# Fitting a nanobody to an Endozoicomonas VWFA domain

A surface that mixes acidic side chains, nonpolar patches and an exposed strand edge poses an awkward chemical problem. A binder must displace water from it while compensating the polar groups that lose their solvent. Such was the site on this target, a VWFA domain-containing protein from Endozoicomonas. All structures and effects described here came from computational prediction, and real binding may differ.

Target sequence: MAFKTPSSGKEADLGVAEILSALDSHDSTPMASGLWHTVHQICQSNAERRLILMITDGAPDIDHHDAVVDLVKRCGCSGIDVVGLGINIQLPEELFPTSLMIEQLYQLKSSLFALTRDWLIQ

Starting nanobody: EVQLLESGGGLVQPGGSLRLSCAASGRTSSIAAMGWFRQAPGKGREFVATIRLNSGRTYYGDSVKGRFTISRDNSKNTAYLQMNSLRAEDTAVYYCAATNIVTKYTDREYLYAYWGQGTQVTVSS

Co-folded model of the target and the binder:
């Protein structure tokens, strides 16, 4: 969940949706690069609904902010939903128009189900 | 855990005003938005208003636009609903609600994980 796993079972179990995760930490790969890599992977998917969960404990630095904004916007225009997941931080709405804030891991499952509820009703 | 406590309900004449308050306590750092839903007897819950705590952006149900104003005081972890020009059809139990989710679908009650006990608002001559 914190990173794209080779969980083809999840893809097969969902049937019409694919959810990939991208990780960002303040000490590692810049957020834009992680998101771009995940976008490349999800573009290979034939799922009707595609979602990227961008997991982060902070906002990107100034040098990468516009790149992330642009990439999220492009994903939306291409039918790929990007959801920011902030751990103990609220992400800027400009960066992630759809986002989750969690303090504890148990909040993640229920929050994702709430966000994707309409996918499962059909 | 997040706990929400509403106050300010009561009886008021048509055309009158009330102000509801909702104080959040507990693990409030994950709260992204606070708002109100209301439920009249025999009906489902109706979205009233919500406010994004960080940006202050507000959203209103169509039936209350122009009459109700939602605001917040982040130093007190409290949201306020100013209800003006009240009508008989505004009579309901008003529930404070809070969510850790930011999305364009602000009016979906299933996005709100935390709920208060409700406070009665009655508009009657």
């Amino acid at each position: 969940m914190a990173f794209k796993t080779p969980s083809s079972g999840k893809e097969a179990d969902l049937g019409v949706a694919e959810i990939l995760s991208a990780l960002d930490s303040h000490d590692s790969t810049p957020m834009a690069s992680g998101l771009w890599h995940t976008v490349h992977q999800i573009c290979q998917s034939n799922a009707e609904r595609r979602l990227i969960l961008m997991i982060t404990d902070g906002a990107p630095d100034i040098d990468h902010h516009d790149a992330v904004v642009d990439l999220v916007k492009r994903c939306g225009c291409s039918g790929i939903d990007v959801v920011g997941l902030g751990i103990n931080i609220q992400l800027p709405e400009e960066l992630f128009p759809t986002s989750l804030m969690i303090e504890q891991l148990y909040q993640l499952k229920s929050s994702l189900f709430a966000l994707t509820r309409d996918w499962l009703i059909q | 855990e997040v706990q929400l406590l509403e106050s300010g309900g009561g009886l008021v004449q048509p055309g009158g005003s009330l102000r509801l308050s909702c104080a959040a306590s507990g693990r409030t750092s994950s709260i992204a938005a606070m708002g109100w839903f209301r439920q009249a007897p025999g009906k489902g819950r109706e979205f009233v208003a919500t406010i994004r705590l960080n940006s202050g952006r507000t959203y209103y149900g169509d039936s209350v636009k122009g009459r109700f104003t939602i605001s917040r005081d982040n130093s007190k972890n409290t949201a306020y609903l100013q209800m003006n020009s009240l009508r008989a059809e505004d009579t309901a139990v008003y529930y404070c609600a809070a969510t850790n989710i930011v999305t364009k679908y602000t009016d979906r009650e299933y996005l709100y994980a935390y709920w208060g006990q409700g406070t009665q608002v009655t508009v009657s001559s």

Residues are numbered sequentially along each chain, without an antibody scheme. In the starting model, Asn100 and Val102 of the binder's CDR3 loop formed backbone hydrogen bonds with target Met101 and Ser99. Binder Arg52 and Arg57 made salt bridges with target Glu93, as did binder Arg108 with target Asp118. Each mutant was made from, and compared with, the best design so far, called the baseline.

Mutant 1. After mutation of serine 29 to phenylalanine, predicted binding was essentially unchanged. This CDR1 serine had hydrogen-bonded to target Glu103. The phenylalanine instead lay against target Asn88, Ile89 and Glu103 and made a backbone hydrogen bond to Gln90. New packing may have offset the lost polar contacts, and the mutation was not kept.

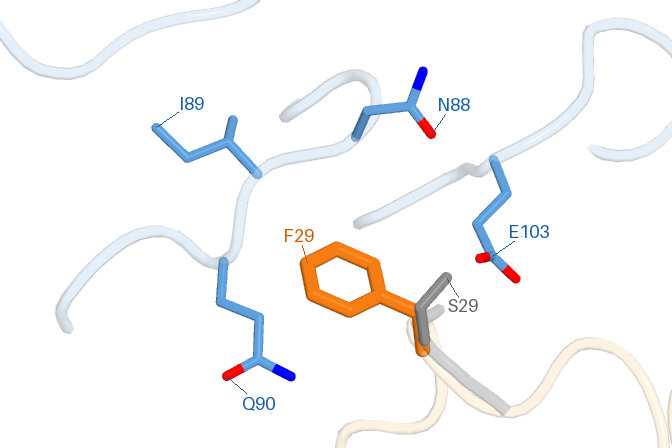
Serine 29 to phenylalanine, with the old side chain gray, the new one orange, and target Asn88, Ile89, Gln90 and Glu103 blue. In every panel, a dashed line is a polar contact in that particular model; the text counts only contacts that most of the models share.

Mutant 2. Changing alanine 32 to leucine and isoleucine 101 to phenylalanine seemed to hurt predicted binding severely. In CDR1, Ala32 had only grazed target Gln90 and Met101, while Ile101 in CDR3 had rested on target Leu100 and Ser111. The mutant could not be placed reliably on the target, so no contacts explained the loss, and neither mutation could be blamed individually. Both were dropped.

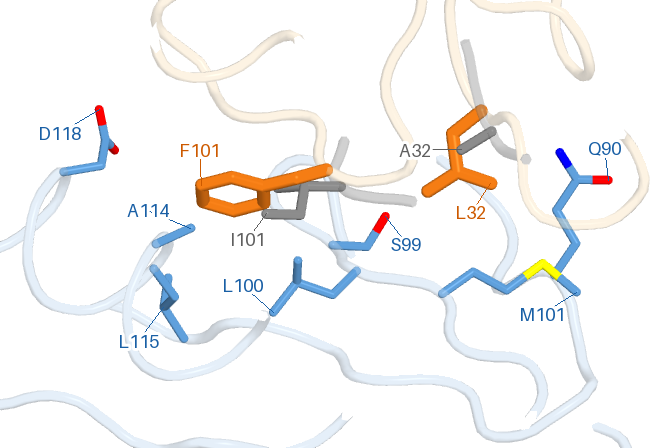
Isoleucine 101 to phenylalanine and alanine 32 to leucine, with target residues including Gln90, Leu100, Met101 and Leu115.

Mutant 3. The tyrosine 114 to asparagine variant was expected to keep the baseline's affinity. The CDR3 tyrosine had hydrogen-bonded to target Gln107, whereas the shorter asparagine found no lasting partner. That bond apparently contributed little, as often happens when water can substitute. The starting design remained the baseline.

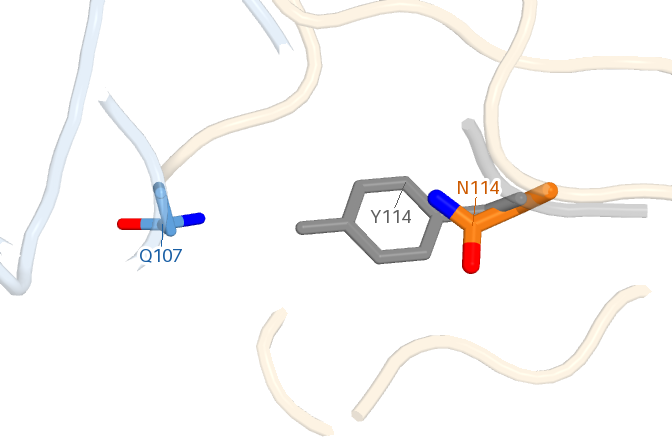
Tyrosine 114 to asparagine beside target Gln107.

Mutant 4. The binder with serine 29 to lysine and valine 102 to leucine was predicted to outbind the baseline. Lys29 retained the backbone hydrogen bond to target Glu103 and replaced serine's other bond with packing. In CDR3, Leu102 touched target Glu93 and paired with the Ser99 backbone, just as valine had. The longer side chains may have fitted more closely, but such similar contacts did not reveal which mattered. Both were carried forward.

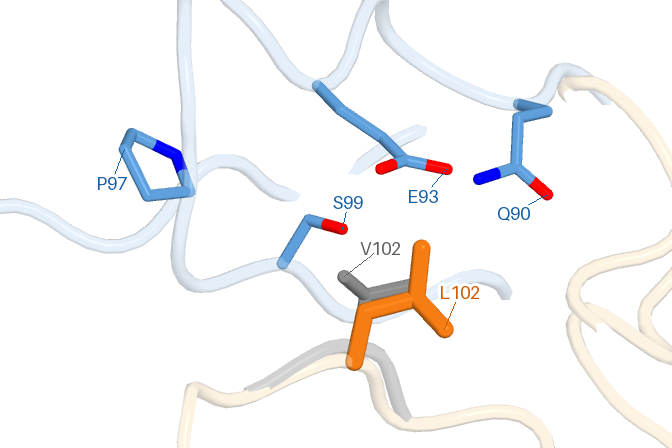
Valine 102 to leucine among target Gln90, Glu93, Pro97 and Ser99.

Mutant 5. Consider tyrosine 110 to phenylalanine, which improved modelled binding. This CDR3 tyrosine had leaned on target Arg117 and hydrogen-bonded to Asp118. Without its hydroxyl, the ring covered target Ala114, Arg117, Asp118 and Ile121, suggesting that broad packing suited this patch better than one polar bond. Binder Thr103 and Asn54 gained hydrogen bonds to target Asp118 and Gln90, respectively, although CDR1 lost its backbone bonds to target Glu103. This mutant became the baseline.

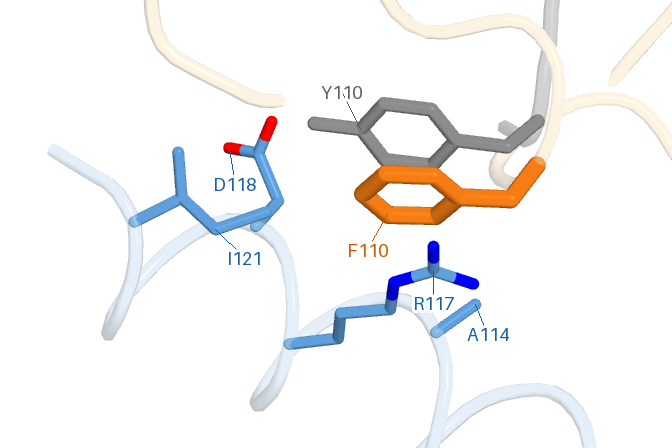
Tyrosine 110 to phenylalanine with target Ala114, Arg117, Asp118 and Ile121.

Mutant 6. For serine 55 to arginine with phenylalanine 110 to aspartate, the computed verdict was a greatly impaired binder. In CDR2, position 55 exchanged a hydrogen bond to target Glu93 for a salt bridge with Glu94. Binder Asp110 scarcely reached target Ala114 and Arg117. Removing the ring and putting a negative charge near target Asp118 was a plausible cause, though the two mutations were not separated here. Neither was kept.

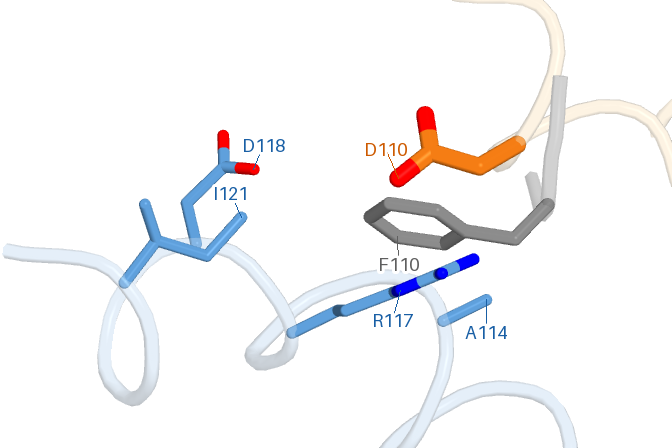
Phenylalanine 110 to aspartate with target Ala114, Arg117, Asp118 and Ile121.

Mutant 7. Predicted binding after asparagine 54 to glycine stayed about the same. Removing this CDR2 side chain eliminated a hydrogen bond to target Gln90 and left only glancing contact with Gln90 and Glu93. The bond may have barely repaid the cost of taking two amides out of water. The baseline kept its asparagine.

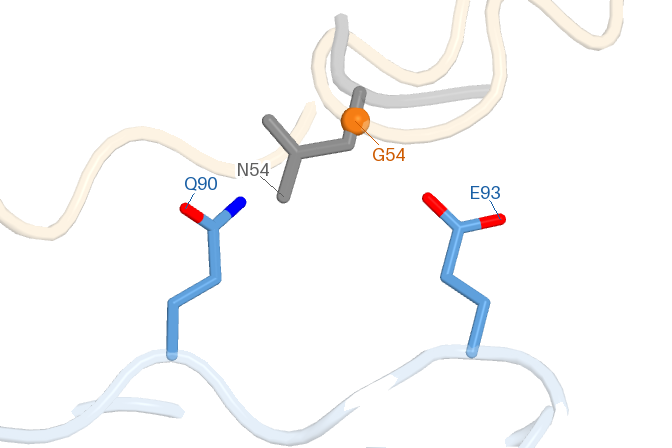
Asparagine 54 to glycine near target Gln90 and Glu93.

Mutant 8. Mutating isoleucine 101 to histidine appeared to do great harm to predicted binding. The isoleucine had nestled against target Leu100, Ser111 and Leu115, between a strand and a helix. No dependable binding arrangement emerged for the mutant. A polar imidazole may have suited these largely nonpolar surroundings poorly, but there were no new contacts to confirm this. The mutation was discarded.

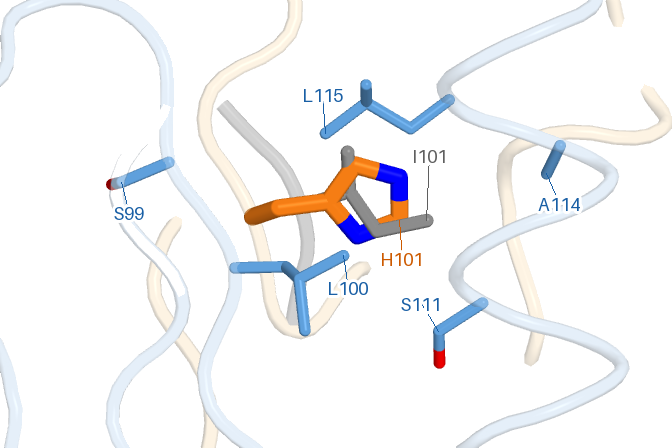
Isoleucine 101 to histidine, overlaid on the earlier design's pose, with target Ser99, Leu100, Ser111, Ala114 and Leu115.

Mutant 9. The variant combining alanine 32 to leucine with tyrosine 105 to asparagine was expected to gain affinity. Where alanine had merely brushed target Gln90, leucine packed against Gln90, Leu100 and Met101. In CDR3, Tyr105 had lacked a steady partner, but asparagine touched and hydrogen-bonded to target Asp118. Binder Ser30 also gained bonds to target Glu103 and Gln107, while binder Asn54 lost its bond to target Gln90. Either newly engaged position could have supplied the benefit, and both mutations entered the baseline.

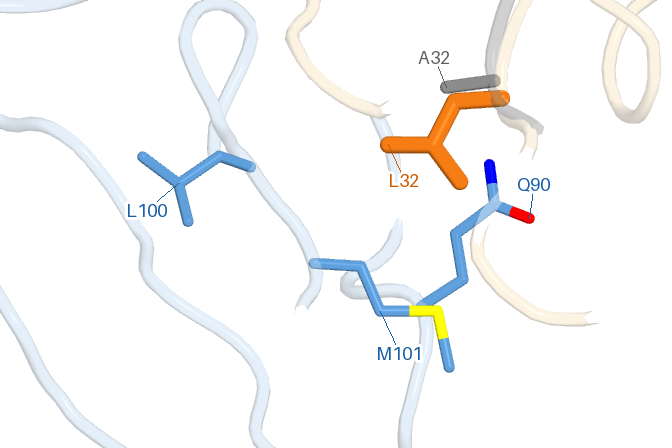
Alanine 32 to leucine with target Gln90, Leu100 and Met101.

Mutant 10. The binder with phenylalanine 110 to glutamine was predicted to underperform the baseline. The ring's coverage of target Ala114, Arg117, Asp118 and Ile121 shrank to a faint touch on Ala114, and binder Thr103 and Tyr114 lost their hydrogen bonds to the target. Because glutamine is neutral, this suggested that losing the ring was costly even without charge repulsion. Phenylalanine stayed.

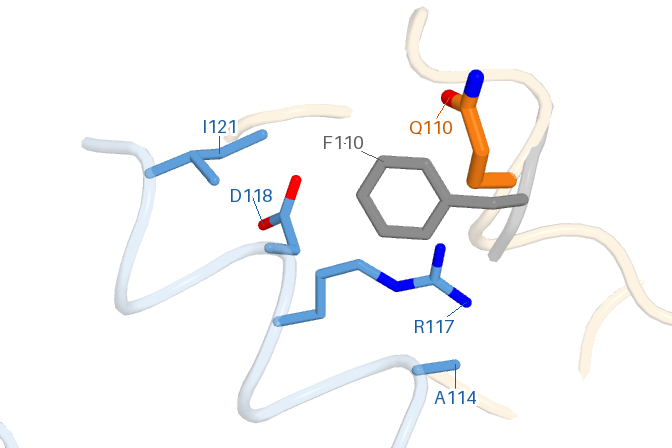
Phenylalanine 110 to glutamine with target Ala114, Arg117, Asp118 and Ile121.

Mutant 11. After isoleucine 101 to phenylalanine and threonine 103 to serine, computed binding was little changed, and neither was adopted. Binder Phe101 kept contact with target Leu100, lost Ser111 and reached Thr98, Ala114, Leu115 and Asp118. Nearby in CDR3, Ser103 preserved threonine's hydrogen bond to target Asp118 without its packing. Binder Phe110 and Leu111 lost contact with target Ala114, perhaps cancelling any gain. The binder's Leu32 and Phe101 coexisted here, so their poor showing in mutant 2 apparently depended on the surrounding sequence.

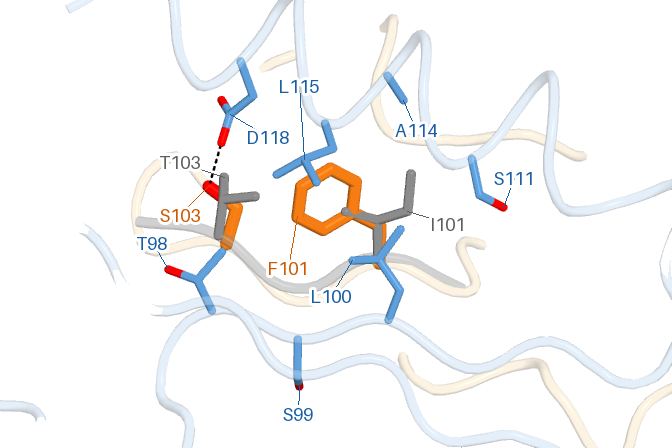
Isoleucine 101 to phenylalanine and threonine 103 to serine, with target residues including Thr98, Leu100, Ala114, Leu115 and Asp118.

Mutant 12. Together, arginine 27 to valine and threonine 103 to lysine seemed to weaken modelled binding. In CDR1, Arg27 had rested on target Gln104, whereas valine only skimmed Glu103. Binder Lys103 maintained packing on target Thr98 and Asp118 and formed a salt bridge with the latter, but binder Lys29 and Ser55 lost hydrogen bonds. These scattered losses may have outweighed the new charge pair. The baseline stood.

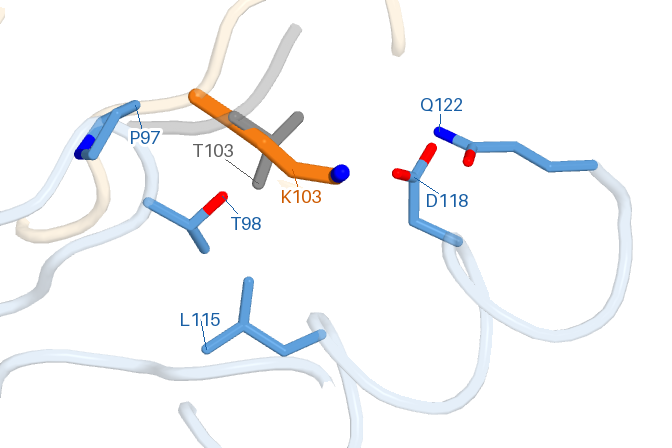
Threonine 103 to lysine with target Pro97, Thr98, Leu115, Asp118 and Gln122.

Mutant 13. The variant with threonine 103 to serine and lysine 104 to proline was expected to retain similar affinity. Serine again held the hydrogen bond to target Asp118 while giving up packing. Its CDR3 neighbour Lys104 had made no persistent contact, and proline there met target Pro97 and Thr98. The added contact brought no evident net benefit, and the pair was left out.

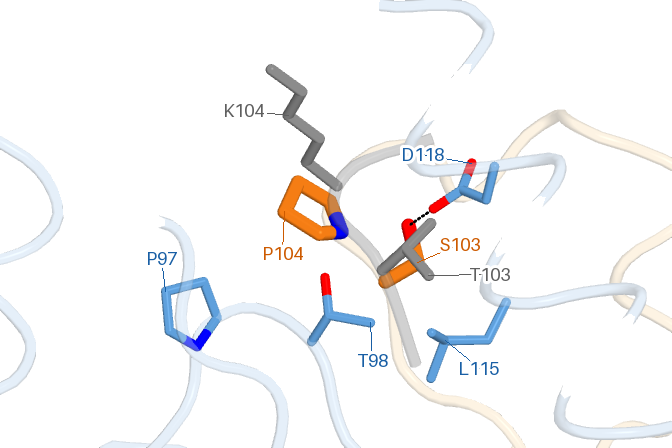
Threonine 103 to serine and lysine 104 to proline, with target Pro97, Thr98, Leu115 and Asp118.

Mutant 14. The binder with leucine 32 to isoleucine and serine 55 to glycine roughly matched the baseline in predicted binding. Isoleucine, which branches closer to the backbone, touched target Gln90 but no longer Leu100 or Met101. Glycine gave up serine's hydrogen bond to target Glu93. Those contacts may have been dispensable, or offset by binder Ile101 reaching target Ala114. Neither mutation was retained.

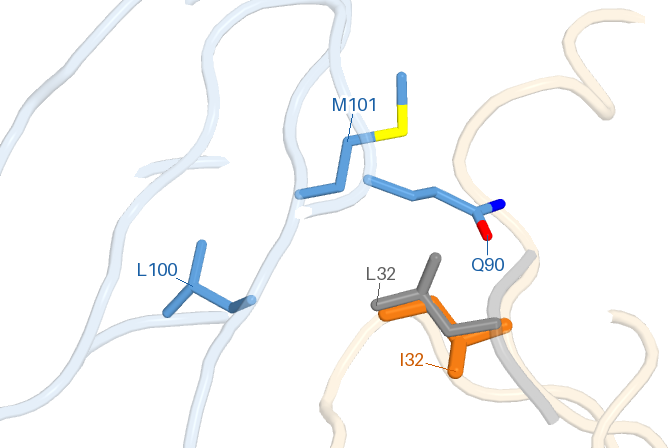
Leucine 32 to isoleucine with target Gln90, Leu100 and Met101.

Mutant 15. The variant carrying serine 30 to lysine and threonine 103 to asparagine was predicted to lose affinity. In CDR1, lysine made a salt bridge with target Glu103 but surrendered serine's contact with target Met101 and its hydrogen bonds to Glu103 and Gln107. Neighbouring binder Arg27 and Lys29 also lost earlier contacts, though Arg27 gained a salt bridge to target Glu103. Binder Asn103 hydrogen-bonded to target Thr98 and Asp118 and touched Leu115. Disturbance of CDR1 was one possible cause, but the asparagine could not be cleared, and both were dropped.

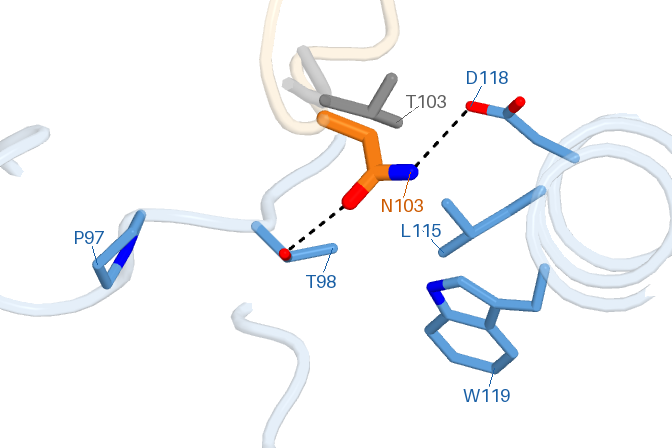
Threonine 103 to asparagine with target Pro97, Thr98, Leu115, Asp118 and Trp119.

Mutant 16. The binder with serine 55 to arginine was computed to bind about as well as the baseline. It lost the hydrogen bond to target Glu93, which arginine hardly touched, while binder Lys104 gained one to target Gln122. Although seen on a later baseline, this tolerance pointed to the binder's Asp110 as the main problem in mutant 6. Serine remained.

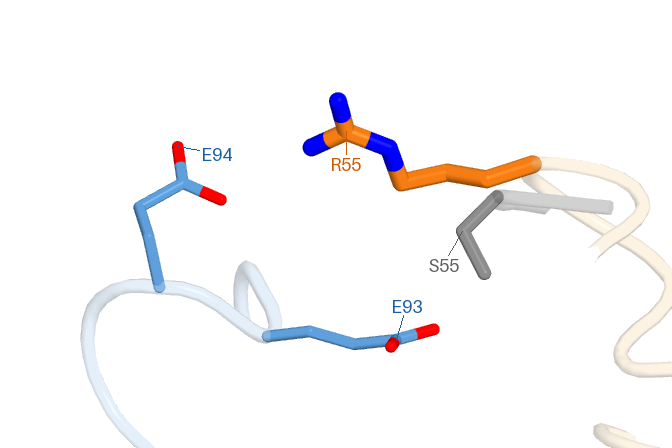
Serine 55 to arginine near target Glu93 and Glu94.

Mutant 17. Consider threonine 103 to serine alone, which left predicted binding much as it was. The hydroxyl still bonded to target Asp118, while packing against Thr98 and Asp118 disappeared along with the methyl group. Binder Leu32 also lost contact with target Leu100. In agreement with mutants 11 and 13, the methyl seemed to add little. The baseline was unchanged.

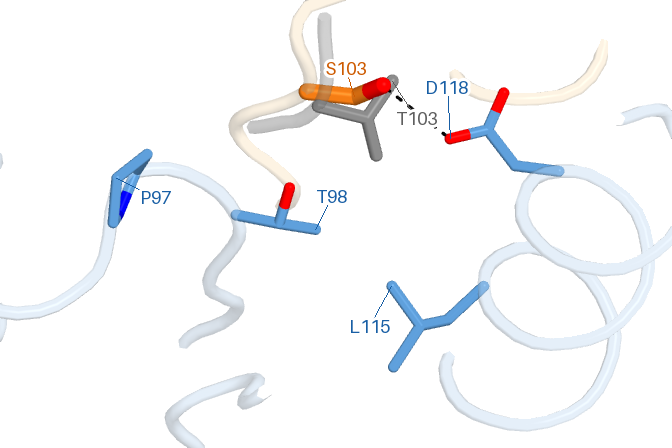
Threonine 103 to serine with target Pro97, Thr98, Leu115 and Asp118.

Mutant 18. For serine 30 to threonine with asparagine 54 to leucine, the prediction was a roughly equivalent binder. Thr30 still lay against target Glu103 but lacked serine's hydrogen bonds and its contact with target Met101. Binder Leu54 rested on target Gln90 as asparagine had. The bonds from position 30 thus appeared nonessential, making their loss an incomplete explanation for mutant 15. Neither mutation was carried forward.

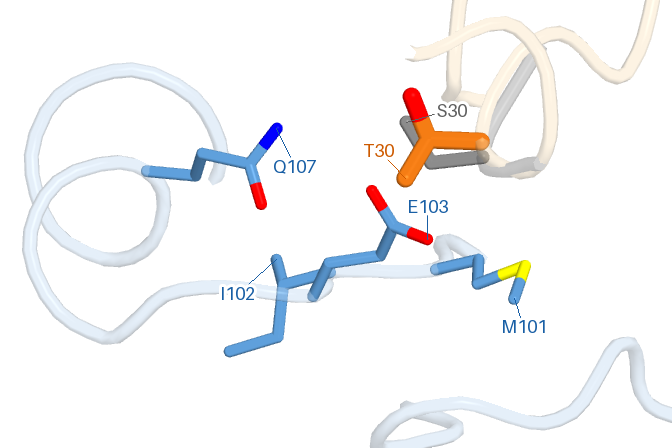
Serine 30 to threonine with target Met101, Ile102, Glu103 and Gln107.

The best design overall was mutant 9, which carried serine 29 to lysine, alanine 32 to leucine, valine 102 to leucine, tyrosine 105 to asparagine and tyrosine 110 to phenylalanine. Its interface was modelled with confidence, and it was predicted to bind far better than the starting nanobody.

Final sequence: EVQLLESGGGLVQPGGSLRLSCAASGRTKSILAMGWFRQAPGKGREFVATIRLNSGRTYYGDSVKGRFTISRDNSKNTAYLQMNSLRAEDTAVYYCAATNILTKNTDREFLYAYWGQGTQVTVSS

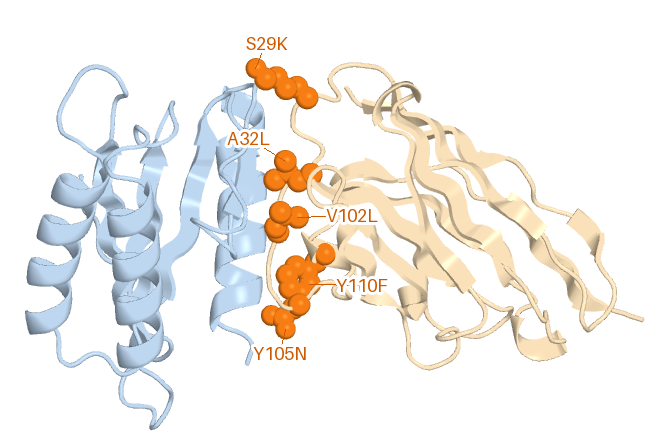
The whole final complex, with the target pale blue, the binder pale orange and the side chains that differ from the start as orange spheres.

For this target, the predictions favored a CDR3 that paired with the exposed strand through the backbones of positions 100 and 102 and laid nonpolar side chains against the adjacent helix. The clearest preference was phenylalanine at binder position 110, ahead of tyrosine, glutamine and aspartate. Position 101 suited isoleucine, tolerated phenylalanine in one setting and fared very poorly with histidine. Around target Asp118, the favored design offered hydrogen-bond donors: a small hydroxyl side chain at binder position 103, together with Asn105 and the salt-bridging Arg108. The binder's Lys29 with Leu102, and Leu32 with Asn105, were supported as pairs only.

Binder positions 54, 55 and 114 appeared permissive. The predictions argued against polar replacements at 101 and 110, and against counting on extra salt bridges to this acidic surface, since none of the double mutants that gained one matched its baseline.